Side-chain choices for a minibinder against B1L550

The binder covers a surface of the target, UniProt B1L550, built mainly from beta strands and nearby loops, with a mix of hydrophobic, polar and charged side chains. All structures and binding effects described here are computed, and it would take experiments to confirm them.

Target sequence: MRLPEELLERARDIHSEAPSHRIKLDRVGSFGLKVPVEFKGFLLLAEADVWVSLPEGRRGVDLSRQVEAIYELSNPPKDPFSLCREAAISLLEKLNYADSSGVSIRFDAPLQDGESLKYYGVEISSIASDEIINKIRVEILGMTACPCTAELIRAYKSSEIAATHTQRSLGILEVSTKAEHPDPDKLASIIERAMSSPLRTYTKRPDEGGLVIRSLSNARLAEDVVREMIHLFLEEFGHLPEDTHILAAVRSMESVHMHDIYAERSFSLDEIRKEISSH

The starting binder is a helical protein of 102 residues: SRELDLEYRKLLLEAWKLISEAMKLLREGNPEEALRLLEKAFELAQRAFELAEQDPFTRLALELMAQIRELQAEAYKKLGDKERAKELKEEARELEEELGKW

Predicted starting complex, target first:
């Protein structure tokens, strides 16, 4: 049954009332929204979350205004970084009872891989309050080769033929900063260069052999992949604010193990520079 | 090809414009007008799907088609047509299943 529209004007505004329990909430929002974005010439359908803080004196959030804020900015589609930041600011303006707002945008970013495309995971966010904090997480698969097994096989055979197990590894870089979001392609490149070899979308047998040989020639422990990611990150993004926070991690799906191997380091730019300079 | 990519983009951008307008109409309580826009948007997305020969173009077209079916289901629910809403949700699920093949 459809109710008469006239009743809407006589009904209580439930959202603006005080709640029975005056407890503030940190994130109240709409999650899993589908929005188009234009990323480096590609039209993509991204998934977005939008939220605001809710003060202890307000019962509810106007959820339709949250959705409107991001949908209005998504037509026509624009780059996801502008959309993310602008939507976070718009939320705070439209929902003036909130102390902070946030927007997350997730998409699979296309990356040229010979004649085809491959994809890597990107999630960006902007948190707006008296300042804006921008966060980006990039995840990309690469290949790793175990140096311990390679050394053992070389010692037994006393030969130039290197052999070891190789496996897919998921590399992760996450950056939280007051500056603009770092370029996700540069973050993905850092991760791939830290690995033993990149993965390809499609390879033929001669190319597969070359990829495996490259991996064996660049065998690295998961720990050293993380260290290399940090080294390369500092070369590319060492100019970011000193309070920028980074997480670098690898999850290696070891071919000879029942379990994954994981290595991770979290740090601020200030912290890591002090650590490096103490040597 | 570049020509195919440009036609595909035109169709999806036009479809998204209609989807955006329809979502606004649904929020404003105008499901009948939203349905008219969504029917046209689906035709455009379907044409884009027919033009697509490779990922990601196939994937994006299917994603929009599924989203449009979900919005149509919402519109029919607001009109009190539960049977049509159920049919459209099932079609959306079928499109998502097809999407999983890409």
């Amino acid at each position: 049954m459809r109710l008469p529209e006239e009743l809407l004007e006589r009904a209580r505004d439930i959202h603006s009332e005080a709640p029975s329990h005056r407890i503030k909430l940190d994130r109240v929002g709409s999650f899993g929204l589908k929005v188009p974005v234009e990323f480096k010439g590609f039209l993509l359908l991204a998934e977005a979350d939008v939220w605001v803080s809710l003060p202890e004196g307000r019962r509810g959030v106007d959820l339709s205004r949250q959705v409107e804020a991001i949908y209005e900015l998504s037509n026509p589609p624009k780059d996801p970084f502008s959309l993310c930041r602008e939507a976070a600011i718009s939320l705070l303006e439209k929902l003036n009872y909130a102390d902070s707002s946030g927007v997350s945008i997730r998409f699979d970013a296309p990356l040229q891989d010979g004649e085809s495309l491959k994809y890597y995971g990107v999630e960006i966010s902007s948190i707006a309050s008296d300042e804006i904090i921008n966060k980006i997480r990039v995840e990309i698969l690469g290949m790793t080769a175990c140096p311990c097994t390679a050394e053992l096989i070389r010692a037994y055979k006393s030969s130039e033929i290197a052999a070891t197990h190789t496996q897919r590894s998921l590399g992760i870089l996450e950056v939280s900063t007051k500056a603009e979001h770092p370029d996700p392609d540069k973050l993905a490149s850092i991760i791939e260069r830290a690995m033993s070899s990149p993965l390809r979308t499609y390879t033929k047998r001669p190319d597969e052999g070359g990829l495996v040989i490259r991996s064996l020639s660049n065998a690295r422990l998961a720990e050293d992949v993380v260290r290399e990611m940090i080294h390369l990150f500092l070369e590319e993004f060492g100019h970011l604010p000193e309070d920028t926070h980074i997480l670098a991690a690898v999850r290696s799906m070891e071919s000879v193990h029942m379990h994954d191997i994981y290595a991770e380091r979290s740090f601020s730019l200030d912290e890591i520079r002090k650590e490096i300079s103490s040597h | 090809s570049r020509e195919l990519d440009l036609e595909y983009r035109k169709l999806l951008l036009e479809a998204w414009k209609l989807i955006s307008e329809a979502m606004k109409l649904l929020r404003e309580g105008n499901p009948e007008e939203a349905l008219r826009l969504l029917e046209k948007a689906f035709e455009l997305a379907q044409r884009a799907f027919e033009l697509a020969e490779q990922d990601p173009f196939t994937r994006l077209a299917l994603e929009l088609m599924a989203q449009i079916r979900e919005l149509q289901a919402e519109a029919y629910k607001k009109l009190g047509d539960k049977e049509r809403a159920k049919e459209l949700k099932e079609e959306a699920r079928e499109l998502e299943e097809e999407l999983g093949k890409w």

Each step mutates the current lead, meaning the best design so far, and is judged against it. Mutations always refer to the binder.

Step 1. With W16L, in the binder's first helix, the modelled interface deteriorates. A large aromatic side chain gives way to a smaller, branched one, but neither version can be placed reliably on the target, so no contacts explain the difference. The starting design remains the current lead.

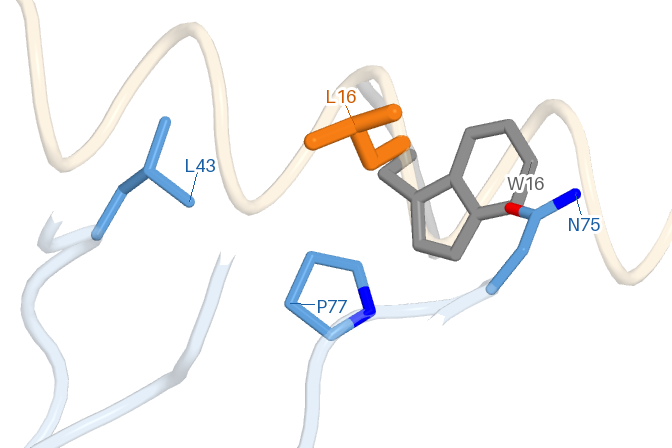
W16L near target L43, N75 and P77, with the old binder overlaid on the new pose, the old side chain gray, the new one orange and target residues blue. Throughout, dashed lines are the polar contacts of just the one model drawn; the text follows the consensus of the predictions, so the two can differ.

Step 2. W16Y also makes the modelled interface deteriorate. Tyrosine keeps an aromatic ring and brings a hydroxyl, but the binder's placement stays uncertain, leaving no structural explanation. W16 stays.

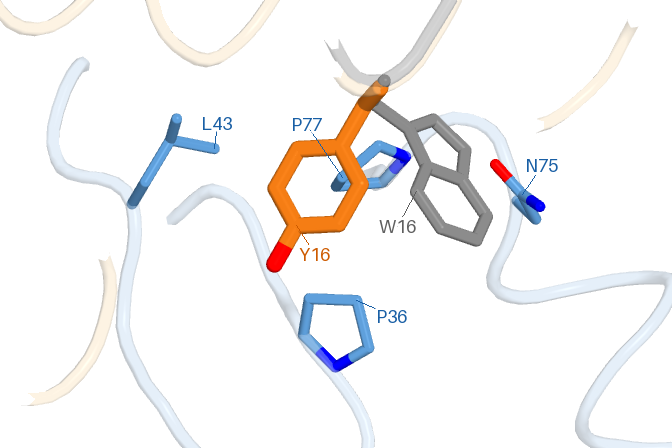
W16Y in overlay, with target P36, L43, N75 and P77.

Step 3. With W16F, the modelled interface improves. The binder now has a well-defined position, in which F16 rests against target P36 and L43. A plain phenyl ring plausibly suits these nonpolar neighbours, although there are no trustworthy tryptophan contacts to compare it with. This variant becomes the current lead.

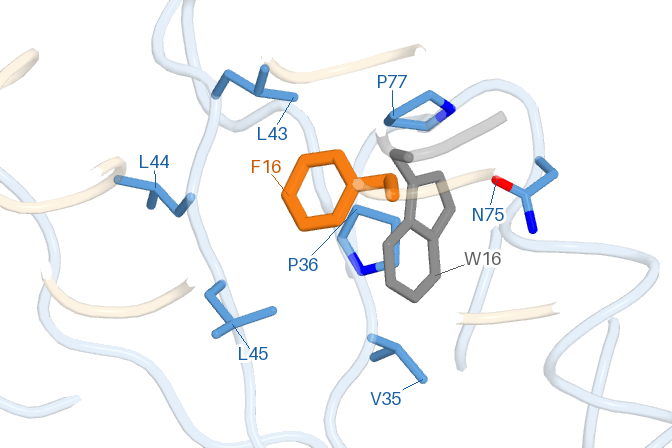
W16F among target residues including P36, L43, N75 and P77.

Step 4. F57S, in the third helix, leaves the modelled interface about the same. Neither side chain makes a consistent target contact. Elsewhere, binder F16 trades target L43 for K34 and V35, binder K24 gains a salt bridge to target E68, and binder L60 loses target L44. These changes may simply cancel, and F57 is retained.

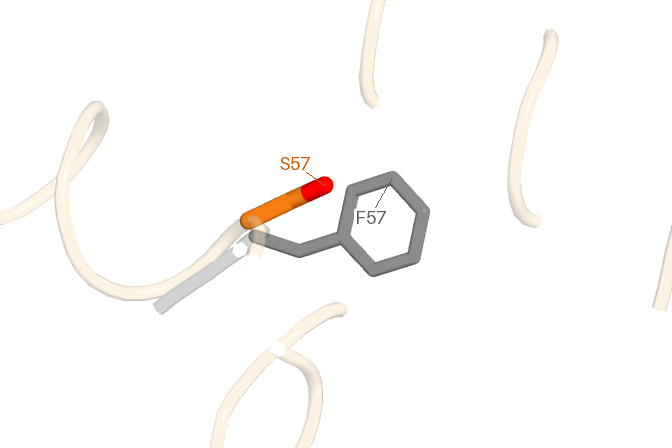
F57S, with no target residue near enough to be drawn.

Step 5. R59H causes the modelled interface to deteriorate sharply. In the current lead, this third-helix arginine forms a salt bridge with target D108 and lies against target Y119. With histidine, the binder no longer docks convincingly. Histidine is shorter and mostly neutral, so it probably cannot replace that charge pair. R59 stays.

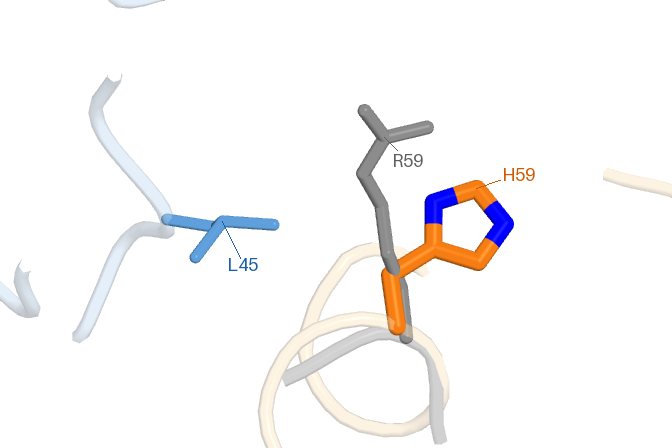
R59H in overlay, with target L45.

Step 6. After F16M, the modelled interface is about as good as before. Phenylalanine touches target P36 and L43, whereas methionine touches L43 and P77, with the binder sitting differently. A flexible hydrophobic chain seems acceptable here, but it offers no advantage and is not carried forward.

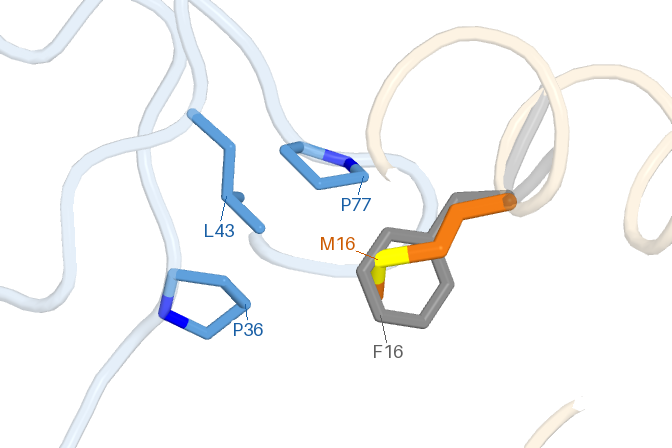
F16M in overlay, with target P36, L43 and P77.

Step 7. With D5Y, early in the first helix, the modelled interface improves greatly. The aspartate has no stable partner, while tyrosine packs against target F42 and hydrogen bonds to the backbone of target G41 and L43. The binder shifts, so that its F16 gains packing and a backbone hydrogen bond with target N75, and its Q54 meets target Y119. Binder L13, F16 and M23 lose contact with target P77, L43 and Y71, respectively. Tyrosine likely helps by offering both a ring to bury and a polar tip that can reach the target backbone. Y5 joins the current lead.

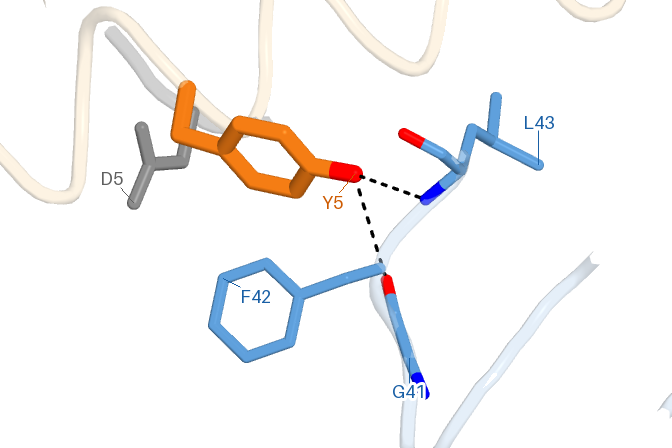
D5Y in overlay, with target G41, F42 and L43.

Step 8. L13F makes the modelled interface deteriorate severely. Leucine touches target L43, and phenylalanine keeps that contact while adding P77. The binder also shifts, bringing its L12 and F16 onto target L43 and its M23 onto target Y71. However, binder Y5 loses its packing with target F42 and its bond to the L43 backbone, and binder R9 loses its bond to the target G41 backbone. The bulkier ring appears to displace interactions worth more than those it adds, so L13 stays.

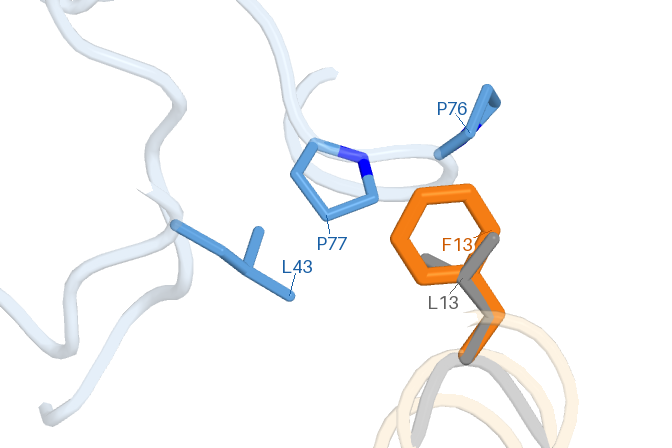
L13F in overlay, with target L43, P76 and P77.

Step 9. P56W, at the start of the third helix, leaves the modelled interface essentially level. Proline touches only target Y119, while tryptophan also covers P110, L117 and K118. Binder L12 and L60 gain target L43 and P36, respectively, but binder Q54 loses target Y119, and binder K77 approaches the similarly charged target R2. The wider coverage brings no net predicted benefit, and P56 is kept.

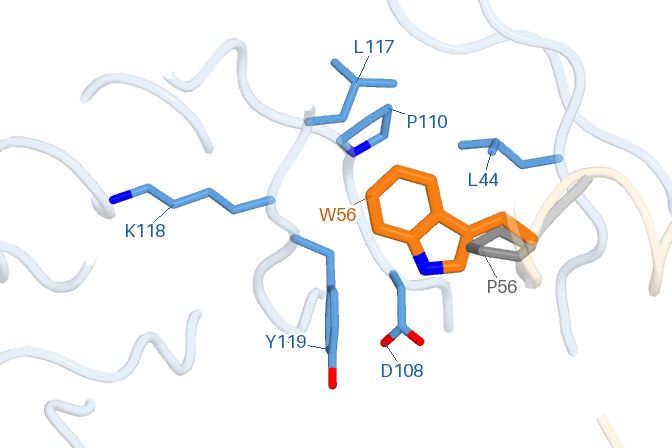
P56W with target residues including P110, L117, K118 and Y119.

Step 10. With R9W, the modelled interface deteriorates drastically. This first-helix arginine does three jobs on the target: a salt bridge to E38, a hydrogen bond to the G41 backbone and packing against L43. The tryptophan variant has no dependable docking position. Its rigid, uncharged ring presumably cannot reproduce arginine's polar interactions, and the current lead keeps R9.

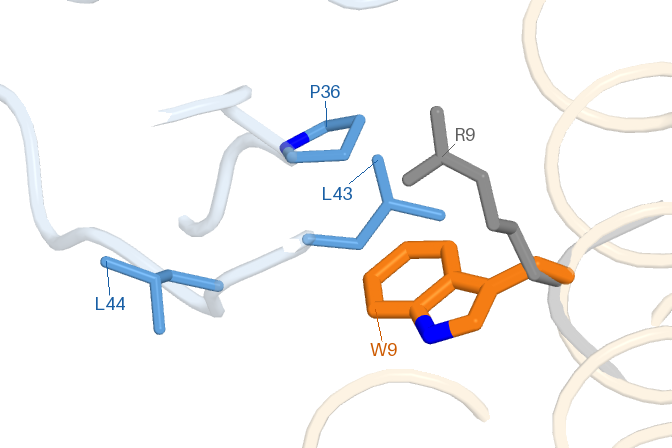
R9W in overlay, with target P36, L43 and L44.

Step 11. With S20R + Q54D, the modelled interface improves. In the first helix, S20 only grazes target N75, whereas the longer arginine hydrogen bonds to it and packs against both N75 and P76. In a binder loop, D54 keeps the glutamine's contact with target Y119 and adds a hydrogen bond to it. Binder K77 also ends up near target R2. Either new hydrogen bond could contribute, but the mutations arrive together and neither can take the credit alone. Both enter the current lead.

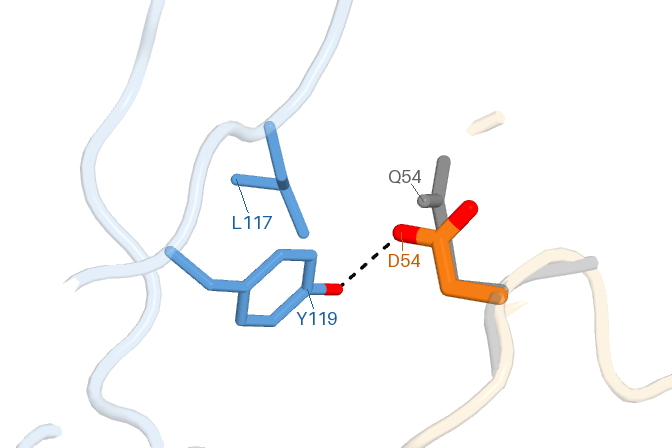
Q54D with target L117 and Y119.

Step 12. K77Q makes no appreciable difference to the modelled interface. Replacing this third-helix lysine removes a positive charge near target R2, and glutamine finds no lasting partner. The apparent repulsion may cost little, as is common for flexible charges exposed to water. K77 remains.

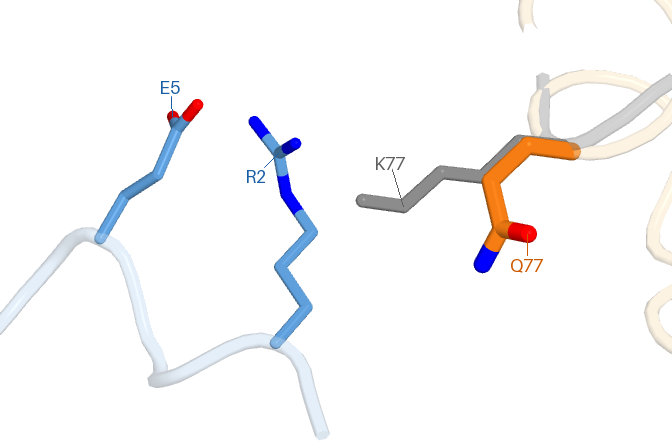
K77Q with target R2 and E5.

Step 13. F16W restores the starting residue, and the modelled interface holds roughly steady. Both rings touch target P36, N75 and P77. Tryptophan adds target L43 but lacks the backbone hydrogen bond with N75. Binder L12 also reaches target L43, binder Q67 hydrogen bonds to target Y71, and binder K77 is no longer near target R2. The contrast with step 3 suggests that ring choice matters less once other contacts hold the binder in place. F16 is retained.

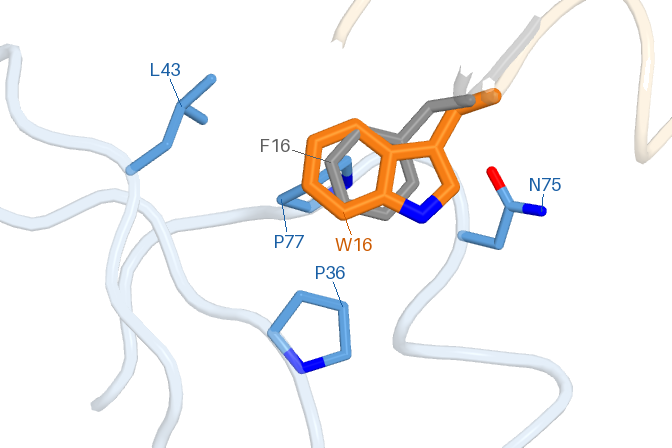
F16W with target P36, L43, N75 and P77.

Step 14. With D54L + E63K, the modelled interface neither improves nor deteriorates noticeably. Leucine gives up the hydrogen bond to target Y119 and packs across P110, L117, K118 and Y119. Binder position 63, in the third helix, touches target K34 and L45 with either charge. Elsewhere, binder Y5 gains a bond to the target G41 backbone, and binder D55 and F57 meet target Y119 and L44, respectively. Binder F16 and R20 lose packing with target N75, and F16 loses its backbone bond there too. The two mutations could be individually neutral or could offset each other, and neither is kept.

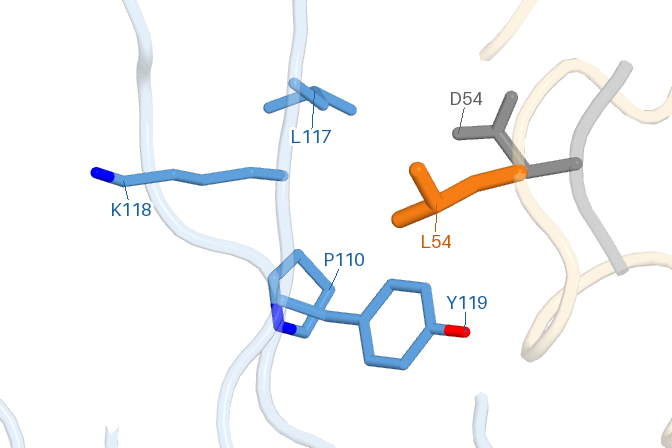
D54L with target P110, L117, K118 and Y119.

The best design overall is the one from step 11, carrying D5Y + W16F + S20R + Q54D. Its modelled interface is greatly improved over the start and is predicted with confidence.

Final sequence: SRELYLEYRKLLLEAFKLIREAMKLLREGNPEEALRLLEKAFELAQRAFELAEDDPFTRLALELMAQIRELQAEAYKKLGDKERAKELKEEARELEEELGKW

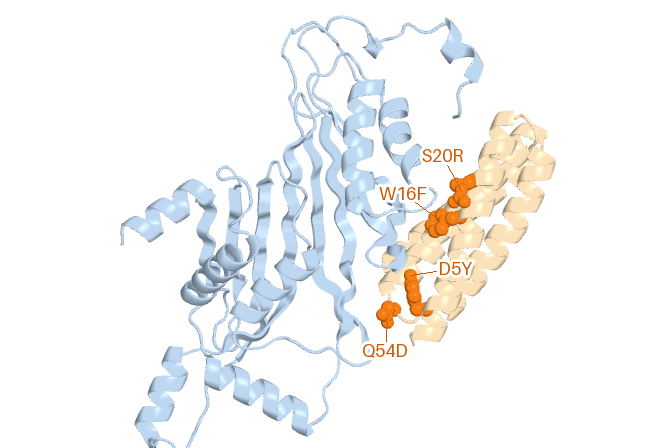
The final complex, with the target pale blue, the binder pale orange and the side chains changed by D5Y + W16F + S20R + Q54D as orange spheres.

So what does this target want? Along the binder's first helix, the predictions favor hydrophobic packing flanked by specific polar contacts. Tyrosine at 5 engages target F42 and the L43 backbone, while arginine at 9 reaches target E38 and the G41 backbone. Leucine at 13 fits against target L43. Position 16 suits phenylalanine against target P36, N75 and P77, with methionine or tryptophan comparable in some backgrounds.

On the third helix, the predictions favor arginine at 59 opposite target D108. In the final model, binder L60 also covers target L43, L44 and L45, and E96 on the fourth helix pairs with target K34, though neither is tested by mutation. Binder R20 and D54 are favored as a pair, hydrogen bonding to target N75 and Y119, respectively.

The predictions argue against giving up either salt-bridging arginine, as in R9W or R59H, and against phenylalanine at 13. Leucine and tyrosine at 16 are disfavored too, at least in the starting background. Extra hydrophobic coverage around target P110, L117 and K118 shows no net predicted gain, so preserving the polar anchors looks more useful than adding bulk.